# Substitutions in an Antibody Fv Against a Marinobacterium Flavodoxin

The target is a flavodoxin from an unclassified Marinobacterium; the sequence may be one domain of it.

Target: MSNLLIAVGTVYGSTIDLAEEAIEVLAAMGHSAEMFMDFQTNQLNSDSILLIMTASTGMGDIPDNLMGFYCDLLDEKPDLKDQRFAIVGLGDSGYDYFNGAARRLNELLLELGAQPVAETLLVDANEHPDPAEPIASWLATFNAY

Starting design, an antibody Fv with a heavy chain (HC) and a light chain (LC), each numbered sequentially: VH: QVQLQESGPGLVKPSETLSLTCTVSGSSISSYLWHWVRQPPGKGLEGLGVIFPDDNTHYNSALMSRVTISKDNSKSQVSLKMSSLTAADTAVYYCARNSIGIGMDVWGQGTTVTVSS VL: DIQMTQSPSSLSASLGDRVTISCSASQGIGYYLNWYQQKPDGTVKLLIYYASRLQSGVPSRFSGSGSGTDYTLTISSLQPEDIATYYCQQTYSAPVTFGGGTKLEIK

Every structure and every effect on binding reported here is a computer prediction, not a measurement.

## 1. HC S31L and HC H58L

This variant places leucine at two heavy-chain positions. HC Ser31, in CDR-H1, makes only a marginal contact with target Glu107. HC His58, in CDR-H2, does more: it hydrogen-bonds to target Asp96 and packs against it.

The pair underperforms the parent sequence in silico, so neither substitution is kept. HC Leu31 finds no lasting partner on the target, and HC Leu58 only grazes target Gly58. Neighbouring CDR-H2 contacts weaken too: HC Phe52 no longer packs against Asp96, HC Asp54 no longer packs against target Tyr97, and HC Asn56 loses its hydrogen bond to the backbone of Asp96. A likely contributor is that leucine's side chain cannot hydrogen-bond to an acidic residue as histidine's can, though the two substitutions are not separated.

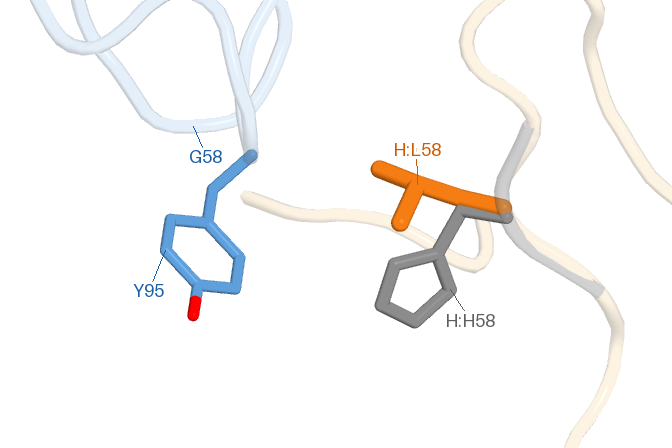
HC H58L with target Gly58 and Tyr95, the old binder laid onto the new pose; the old side chain is gray, the new one orange and the target's residues blue. Each close-up shows one of several predicted models, with close polar atoms joined by dashes; the description keeps to bonds found in a majority of the models.

## 2. LC Y32D and LC S93Q

Both substitutions are in the light chain. LC Tyr32, in CDR-L1, packs against target Thr57, and its side chain hydrogen-bonds to the backbone of target Ile62 and Asp64. LC Ser93, in CDR-L3, lies at the edge of the interface, just reaching target Met59.

Together they are predicted to be severely damaging, and the parent sequence stands. The model no longer places the binder reliably, so no new contacts can be read for either residue. One plausible reason is charge: aspartate replaces a large aromatic ring close to target Asp61 and Asp64, which are also acidic. The share owed to LC S93Q remains unknown.

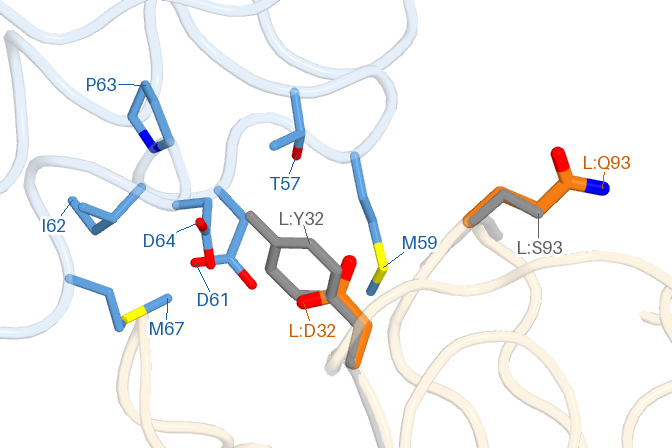
LC Y32D and LC S93Q, the variant laid onto the earlier design's pose, with target Thr57, Met59, Asp61, Ile62, Pro63, Asp64 and Met67.

## 3. LC Y49L and LC T91D

LC Tyr49 is a framework residue beside CDR-L2 that lightly touches target Cys71 and Asp75. LC Thr91, in CDR-L3, makes similarly slight contact with target Met59 and Asp61. The variant turns the first into leucine and the second into aspartate.

In silico, it falls far short of the parent sequence, which is retained. The predicted placement is unreliable, leaving the fate of both positions unclear. A negative charge introduced near target Asp61 may be unfavorable, but the loss of the tyrosine ring could matter as well, and this pair cannot tell them apart.

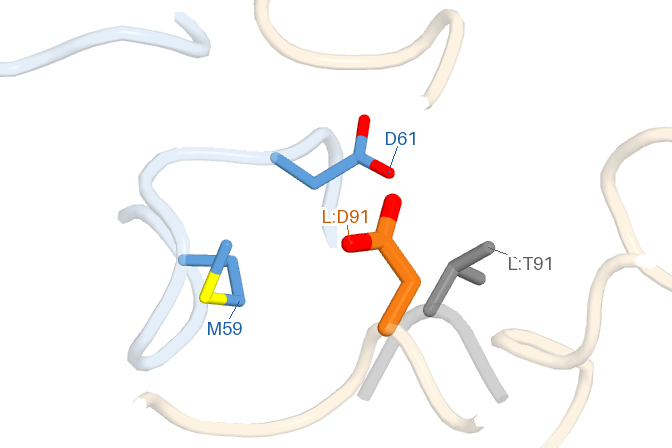
LC T91D with target Met59 and Asp61.

## 4. HC H35L and LC Y32F

Here HC His35, a CDR-H1 residue with a faint contact to target Met59, becomes leucine. LC Tyr32 becomes phenylalanine, which preserves the aromatic ring but removes the hydroxyl. In the parent sequence, that tyrosine packs against target Thr57 and hydrogen-bonds to the backbone of target Ile62 and Asp64.

The variant underperforms in silico and is not carried forward. LC Phe32 still packs against Thr57 and adds Asp61, while LC Tyr50 packs against Asp64 and LC Ala94 against Met59. HC Leu35 holds no stable target contact. The added packing does not rescue the design; the missing hydroxyl, and with it the hydrogen bonds to the target backbone, probably contributes, although HC H35L is a second possible cause.

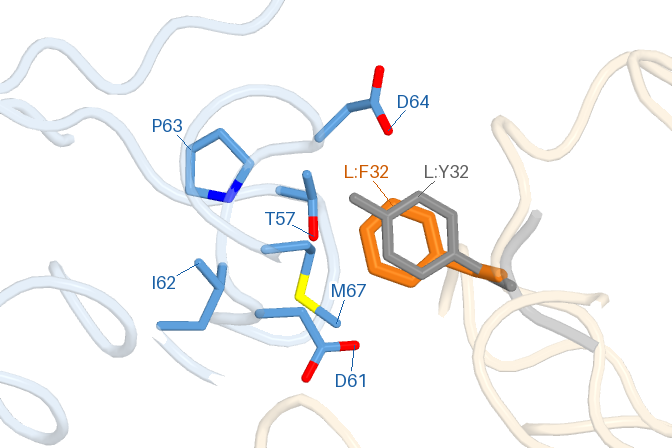
LC Y32F with target Thr57, Asp61, Ile62, Pro63, Asp64 and Met67.

## 5. HC I102V and LC Q55Y

HC Ile102, in CDR-H3, packs against target Leu74. Its replacement, valine, is similar in character but smaller. LC Gln55, at the end of CDR-L2, has no lasting contact with the target, and tyrosine takes its place.

This variant is predicted to be damaging, and the parent sequence remains as it was. HC Val102 now only brushes Leu74, consistent with a shorter side chain filling less space. LC Tyr55 gains nothing on the target despite its size. Elsewhere, HC His58 no longer packs against Asp96. The loss at Leu74 is a reasonable partial explanation, but the two substitutions are tested only together.

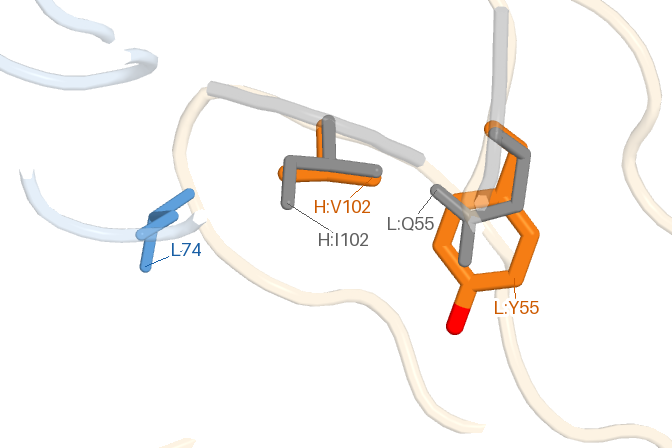
HC I102V and LC Q55Y with target Leu74.

## 6. HC I100R

HC Ile100 occupies a central place in CDR-H3. Its side chain packs against target Asp61, Ile62, Tyr97 and Arg104, while its backbone hydrogen-bonds to target Tyr70. The single substitution puts a long, positively charged arginine there.

The effect is predicted to be strongly damaging, and isoleucine stays. With no dependable pose for the variant, its new contacts cannot be described. The probable problem is that arginine brings bulk and charge to a site that holds a compact apolar side chain, with the like-charged Arg104 of the target close by.

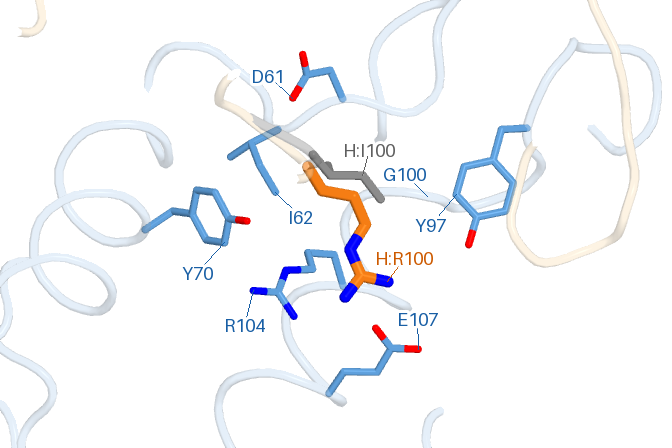
HC I100R, the variant laid onto the earlier design's pose, with target Asp61, Ile62, Tyr70, Tyr97, Gly100, Arg104 and Glu107.

## 7. LC R53K

LC Arg53, in CDR-L2, packs against target Cys71. Lysine keeps the positive charge but replaces arginine's broad, flat end group with a simple amine.

Even this conservative substitution underperforms the parent sequence in silico, so LC Arg53 is kept. LC Lys53 still packs against Cys71, and no other contact is seen to change. The contacts therefore do not explain the result; it shows only that matching the charge is not enough for lysine to stand in for arginine here.

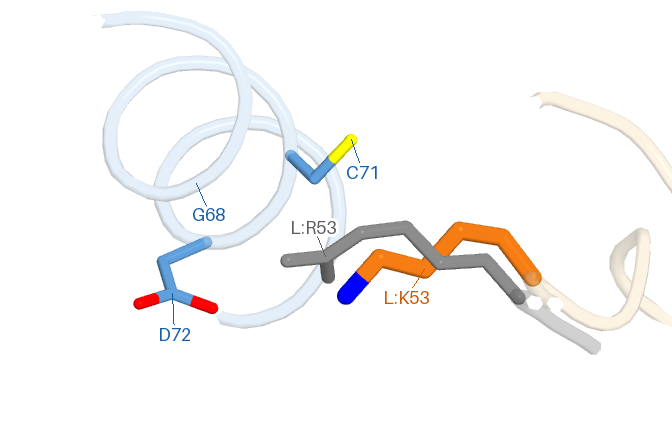
LC R53K with target Gly68, Cys71 and Asp72.

## 8. LC Y32F

This variant tests LC Y32F alone. As before, the parent's LC Tyr32 packs against target Thr57 and hydrogen-bonds through its side chain to the backbone of target Ile62 and Asp64.

Removing the hydroxyl is predicted to be highly damaging, and tyrosine is retained. This time the model gives no trustworthy placement. Because the ring is preserved, the result points to the hydroxyl and its hydrogen bonds as important. The same substitution alongside HC H35L does less harm in silico, and nothing in the contacts accounts for that difference.

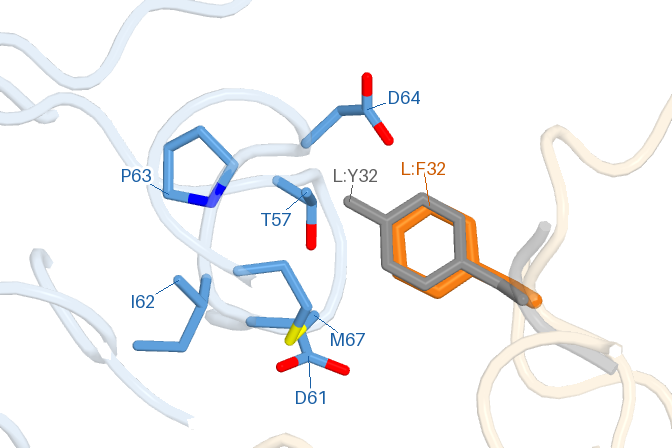
LC Y32F, the variant laid onto the earlier design's pose, with target Thr57, Asp61, Ile62, Pro63, Asp64 and Met67.

## 9. HC G101I and LC Y92R

HC Gly101, in CDR-H3, has no side chain beyond hydrogen; its contribution is a backbone hydrogen bond to target Asp61. It becomes isoleucine. LC Tyr92, in CDR-L3, which makes a slight contact with target Met59, becomes arginine.

The pair markedly underperforms in silico and is dropped. No reliable pose emerges, so it is unclear whether the backbone hydrogen bond survives. Isoleucine's bulk may not fit where glycine sits so close to the target, but LC Y92R could also be responsible.

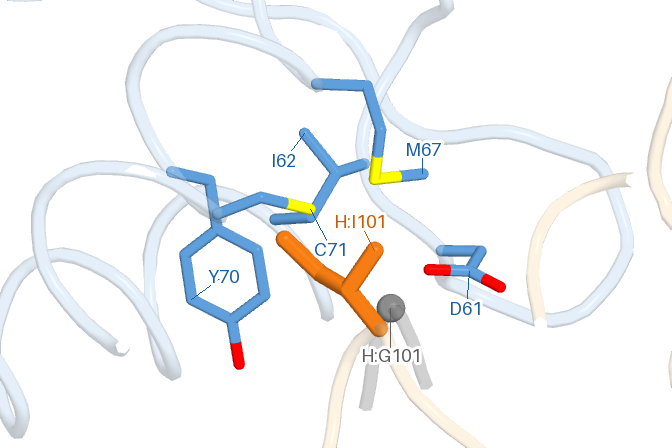
HC G101I, the variant laid onto the earlier design's pose, with target Asp61, Ile62, Met67, Tyr70 and Cys71.

## 10. LC Y50M

LC Tyr50, in CDR-L2, combines two roles: it hydrogen-bonds to target Asp64 and packs against target Met67. Methionine replaces it, offering a flexible apolar side chain without a hydroxyl.

The predicted effect is heavily damaging, and LC Tyr50 remains in the parent sequence. The variant's pose is too uncertain for its contacts to be read. Methionine could in principle still pack against Met67, but it is poorly suited to replace the hydrogen bond to Asp64, which is the likeliest source of the loss.

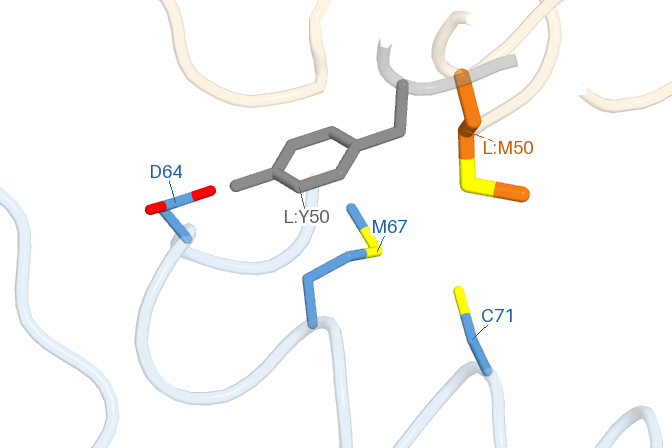
LC Y50M with target Asp64, Met67 and Cys71.

## 11. HC P53V and LC Y50E

HC Pro53, in CDR-H2, packs against target Tyr97, and valine takes its place. LC Tyr50, the partner of target Asp64 and Met67, is changed to glutamate.

Again the variant is far inferior to the parent sequence in silico, and neither substitution is adopted. The binder is not placed with confidence. Glutamate is polar, but it carries the same negative charge as Asp64, so repulsion is a plausible cause. What HC P53V does by itself stays open.

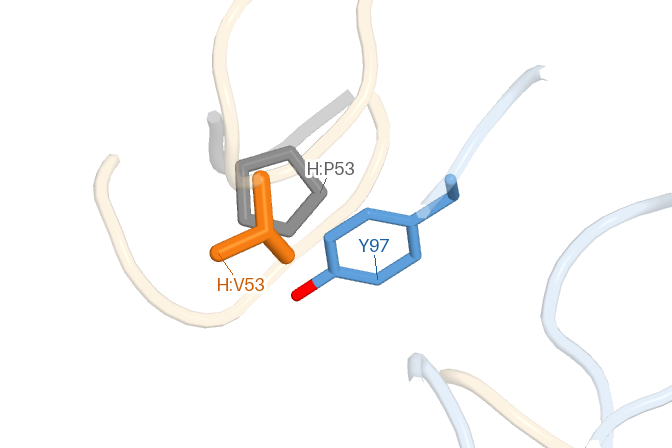
HC P53V, the variant laid onto the earlier design's pose, with target Tyr97.

## 12. HC N98H and LC Y92G

HC Asn98, near the start of CDR-H3, has no lasting contact with the target and becomes histidine. LC Tyr92, in CDR-L3, which just reaches target Met59, is cut back to glycine.

This variant outperforms the parent sequence in silico, and both substitutions are carried forward. HC His98 gains a slight contact with Met59, and LC Gly92 keeps one. Nearby, LC Tyr32 adds packing against Asp61 and LC Ala94 against Met59, while LC Tyr32 loses its hydrogen bond to the backbone of Asp64. Removing the bulky LC Tyr92 side chain may let its neighbours settle closer, but the benefit cannot be assigned to either substitution.

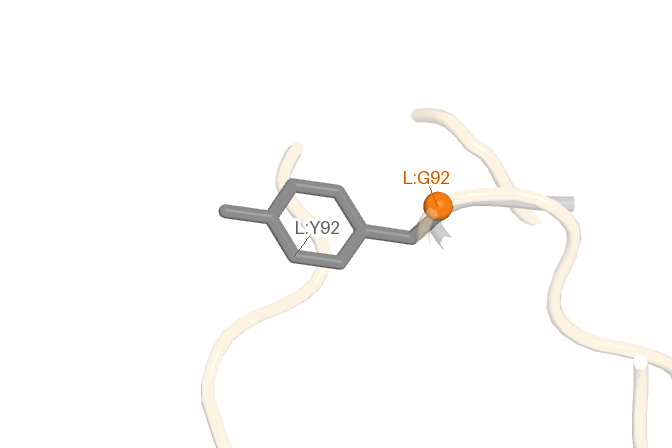
LC Y92G; no target residue is close enough to be drawn.

## 13. HC F52V and LC R53K

HC Phe52, in CDR-H2, packs its aromatic ring against target Met59, Asp96 and Tyr97. Valine replaces it. LC R53K returns as the second substitution, at the position that packs against target Cys71.

The combination is predicted to be severely damaging, so the parent sequence, with HC His98 and LC Gly92, is unchanged. HC Val52 retains only Tyr97, and HC Ile100 no longer packs against Ile62. LC Lys53 still meets Cys71. A small side chain cannot cover the surface that phenylalanine does, which probably accounts for part of the drop; LC R53K, unfavorable alone in the earlier parent, may add to it.

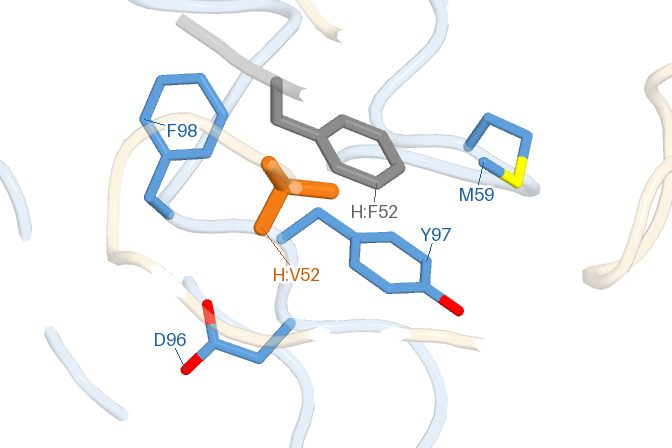
HC F52V with target Met59, Asp96, Tyr97 and Phe98.

## 14. HC S99L

HC Ser99, in CDR-H3 between HC His98 and HC Ile100, is small and polar and has no stable contact with the target. This variant changes it alone, to leucine.

The substitution is predicted to be advantageous and joins the parent sequence. HC Leu99 makes light contact with target Tyr70 and Arg104. Its larger apolar side chain likely covers some surface that serine leaves exposed, though such modest contacts may not be the whole explanation.

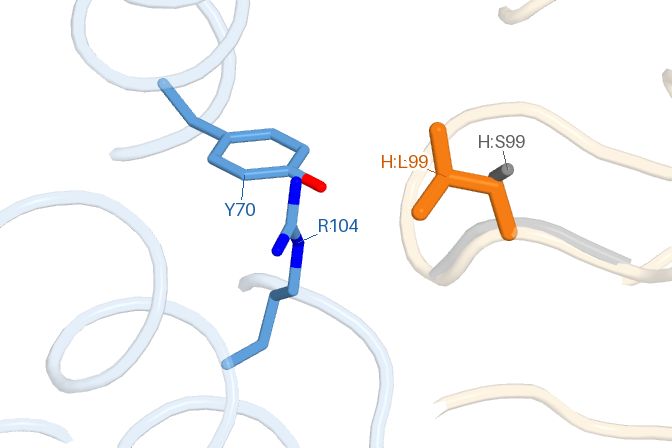
HC S99L with target Tyr70 and Arg104.

## 15. HC L99E

The same CDR-H3 position is now changed from leucine, with its light contacts to target Tyr70 and Arg104, to glutamate.

This variant underperforms the parent sequence in silico, and HC Leu99 stays. Yet the contacts look richer on paper: HC Glu99 hydrogen-bonds to Tyr70 and forms a salt bridge with Arg104. The contacts thus do not explain the loss. One possibility is that the new polar interactions do not repay the cost of taking a charged side chain out of water.

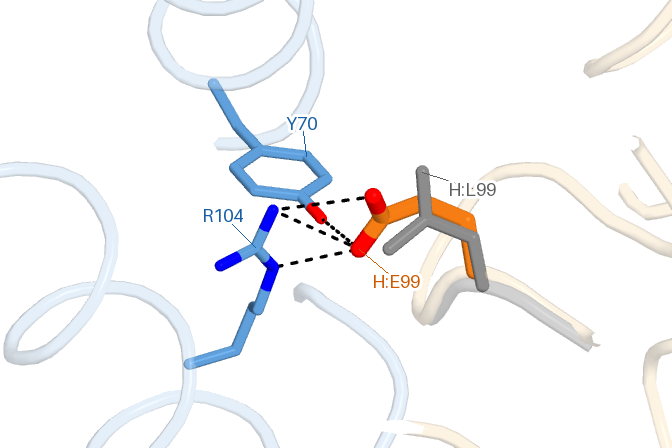
HC L99E with target Tyr70 and Arg104.

## 16. LC Y50H and LC G92D

LC Tyr50, in CDR-L2, hydrogen-bonds to target Asp64 and packs against Asp64 and Met67; it becomes histidine. LC Gly92, in CDR-L3, with its slight contact to target Met59, becomes aspartate.

The pair outperforms the parent sequence in silico, and both substitutions are kept. LC His50 preserves the hydrogen bond to Asp64 and the packing against Asp64 and Met67, while LC Asp92 still only skims Met59. Histidine is aromatic, polar and able to carry a positive charge, which may suit an acidic partner. Since the listed contacts hardly change, the source of the gain, and how it divides between the two, is uncertain.

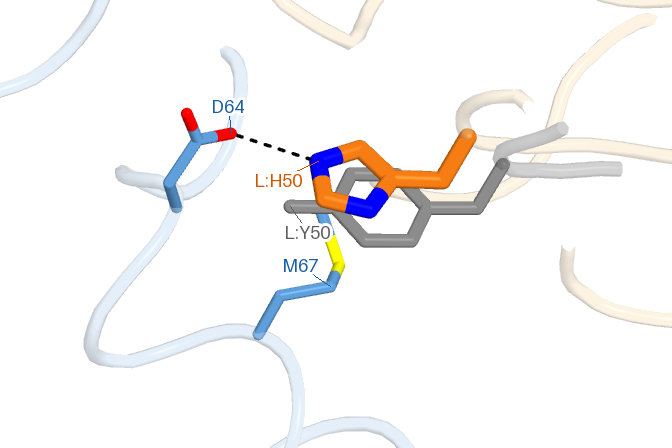
LC Y50H with target Asp64 and Met67.

## Final design

The best design overall is this last variant, which combines HC N98H, HC S99L, LC Y50H and aspartate at LC position 92, originally tyrosine. It is predicted to outperform the starting design by a wide margin, with a confidently modelled interface.

Final design: VH: QVQLQESGPGLVKPSETLSLTCTVSGSSISSYLWHWVRQPPGKGLEGLGVIFPDDNTHYNSALMSRVTISKDNSKSQVSLKMSSLTAADTAVYYCARHLIGIGMDVWGQGTTVTVSS VL: DIQMTQSPSSLSASLGDRVTISCSASQGIGYYLNWYQQKPDGTVKLLIYHASRLQSGVPSRFSGSGSGTDYTLTISSLQPEDIATYYCQQTDSAPVTFGGGTKLEIK

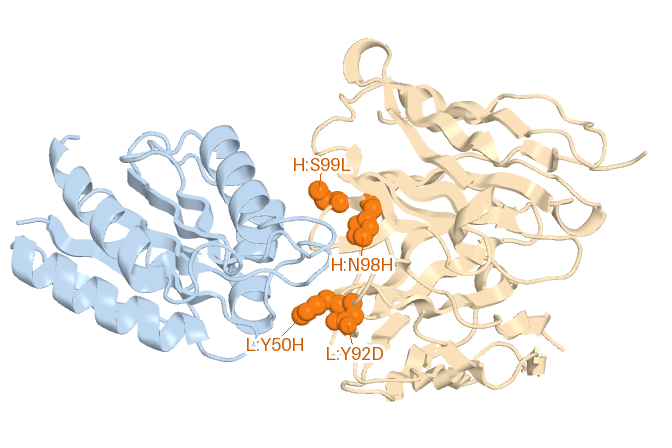
The whole final complex, with the target in pale blue, the binder in pale orange and the side chains that differ from the start as orange spheres.

## What this target wants from a binder

The predictions favor a CDR-H3 that presents apolar side chains to the target. HC Ile100, among Ile62, Tyr97 and Arg104, should stay compact and uncharged, since arginine there is strongly damaging in silico. HC position 99 favors leucine over both serine and glutamate, even though glutamate forms a salt bridge. HC Ile102 appears to need its full size against Leu74, and HC Gly101 is best left small, but both of these lessons come from paired substitutions.

In CDR-H2, a large aromatic side chain at HC position 52 suits Met59, Asp96 and Tyr97, and a hydrogen-bonding side chain at HC position 58 suits Asp96. These lessons, too, rest on pairs.

On the light chain, LC position 32 calls for tyrosine with its hydroxyl: phenylalanine fails in silico even as a lone substitution. LC position 50 favors an aromatic side chain that can hydrogen-bond to Asp64. Tyrosine and histidine both do so, whereas methionine is strongly unfavorable and glutamate is part of a strongly unfavorable pair. LC position 53 favors arginine over lysine, for reasons the contacts do not reveal.

The main thing to avoid is added negative charge facing Asp61 and Asp64, with the caution that each such test includes a second substitution. The rule is not absolute for the whole interface, because aspartate at LC position 92, near Met59, belongs to a favorable pair. A new contact is also no guarantee of a better prediction, as HC L99E shows.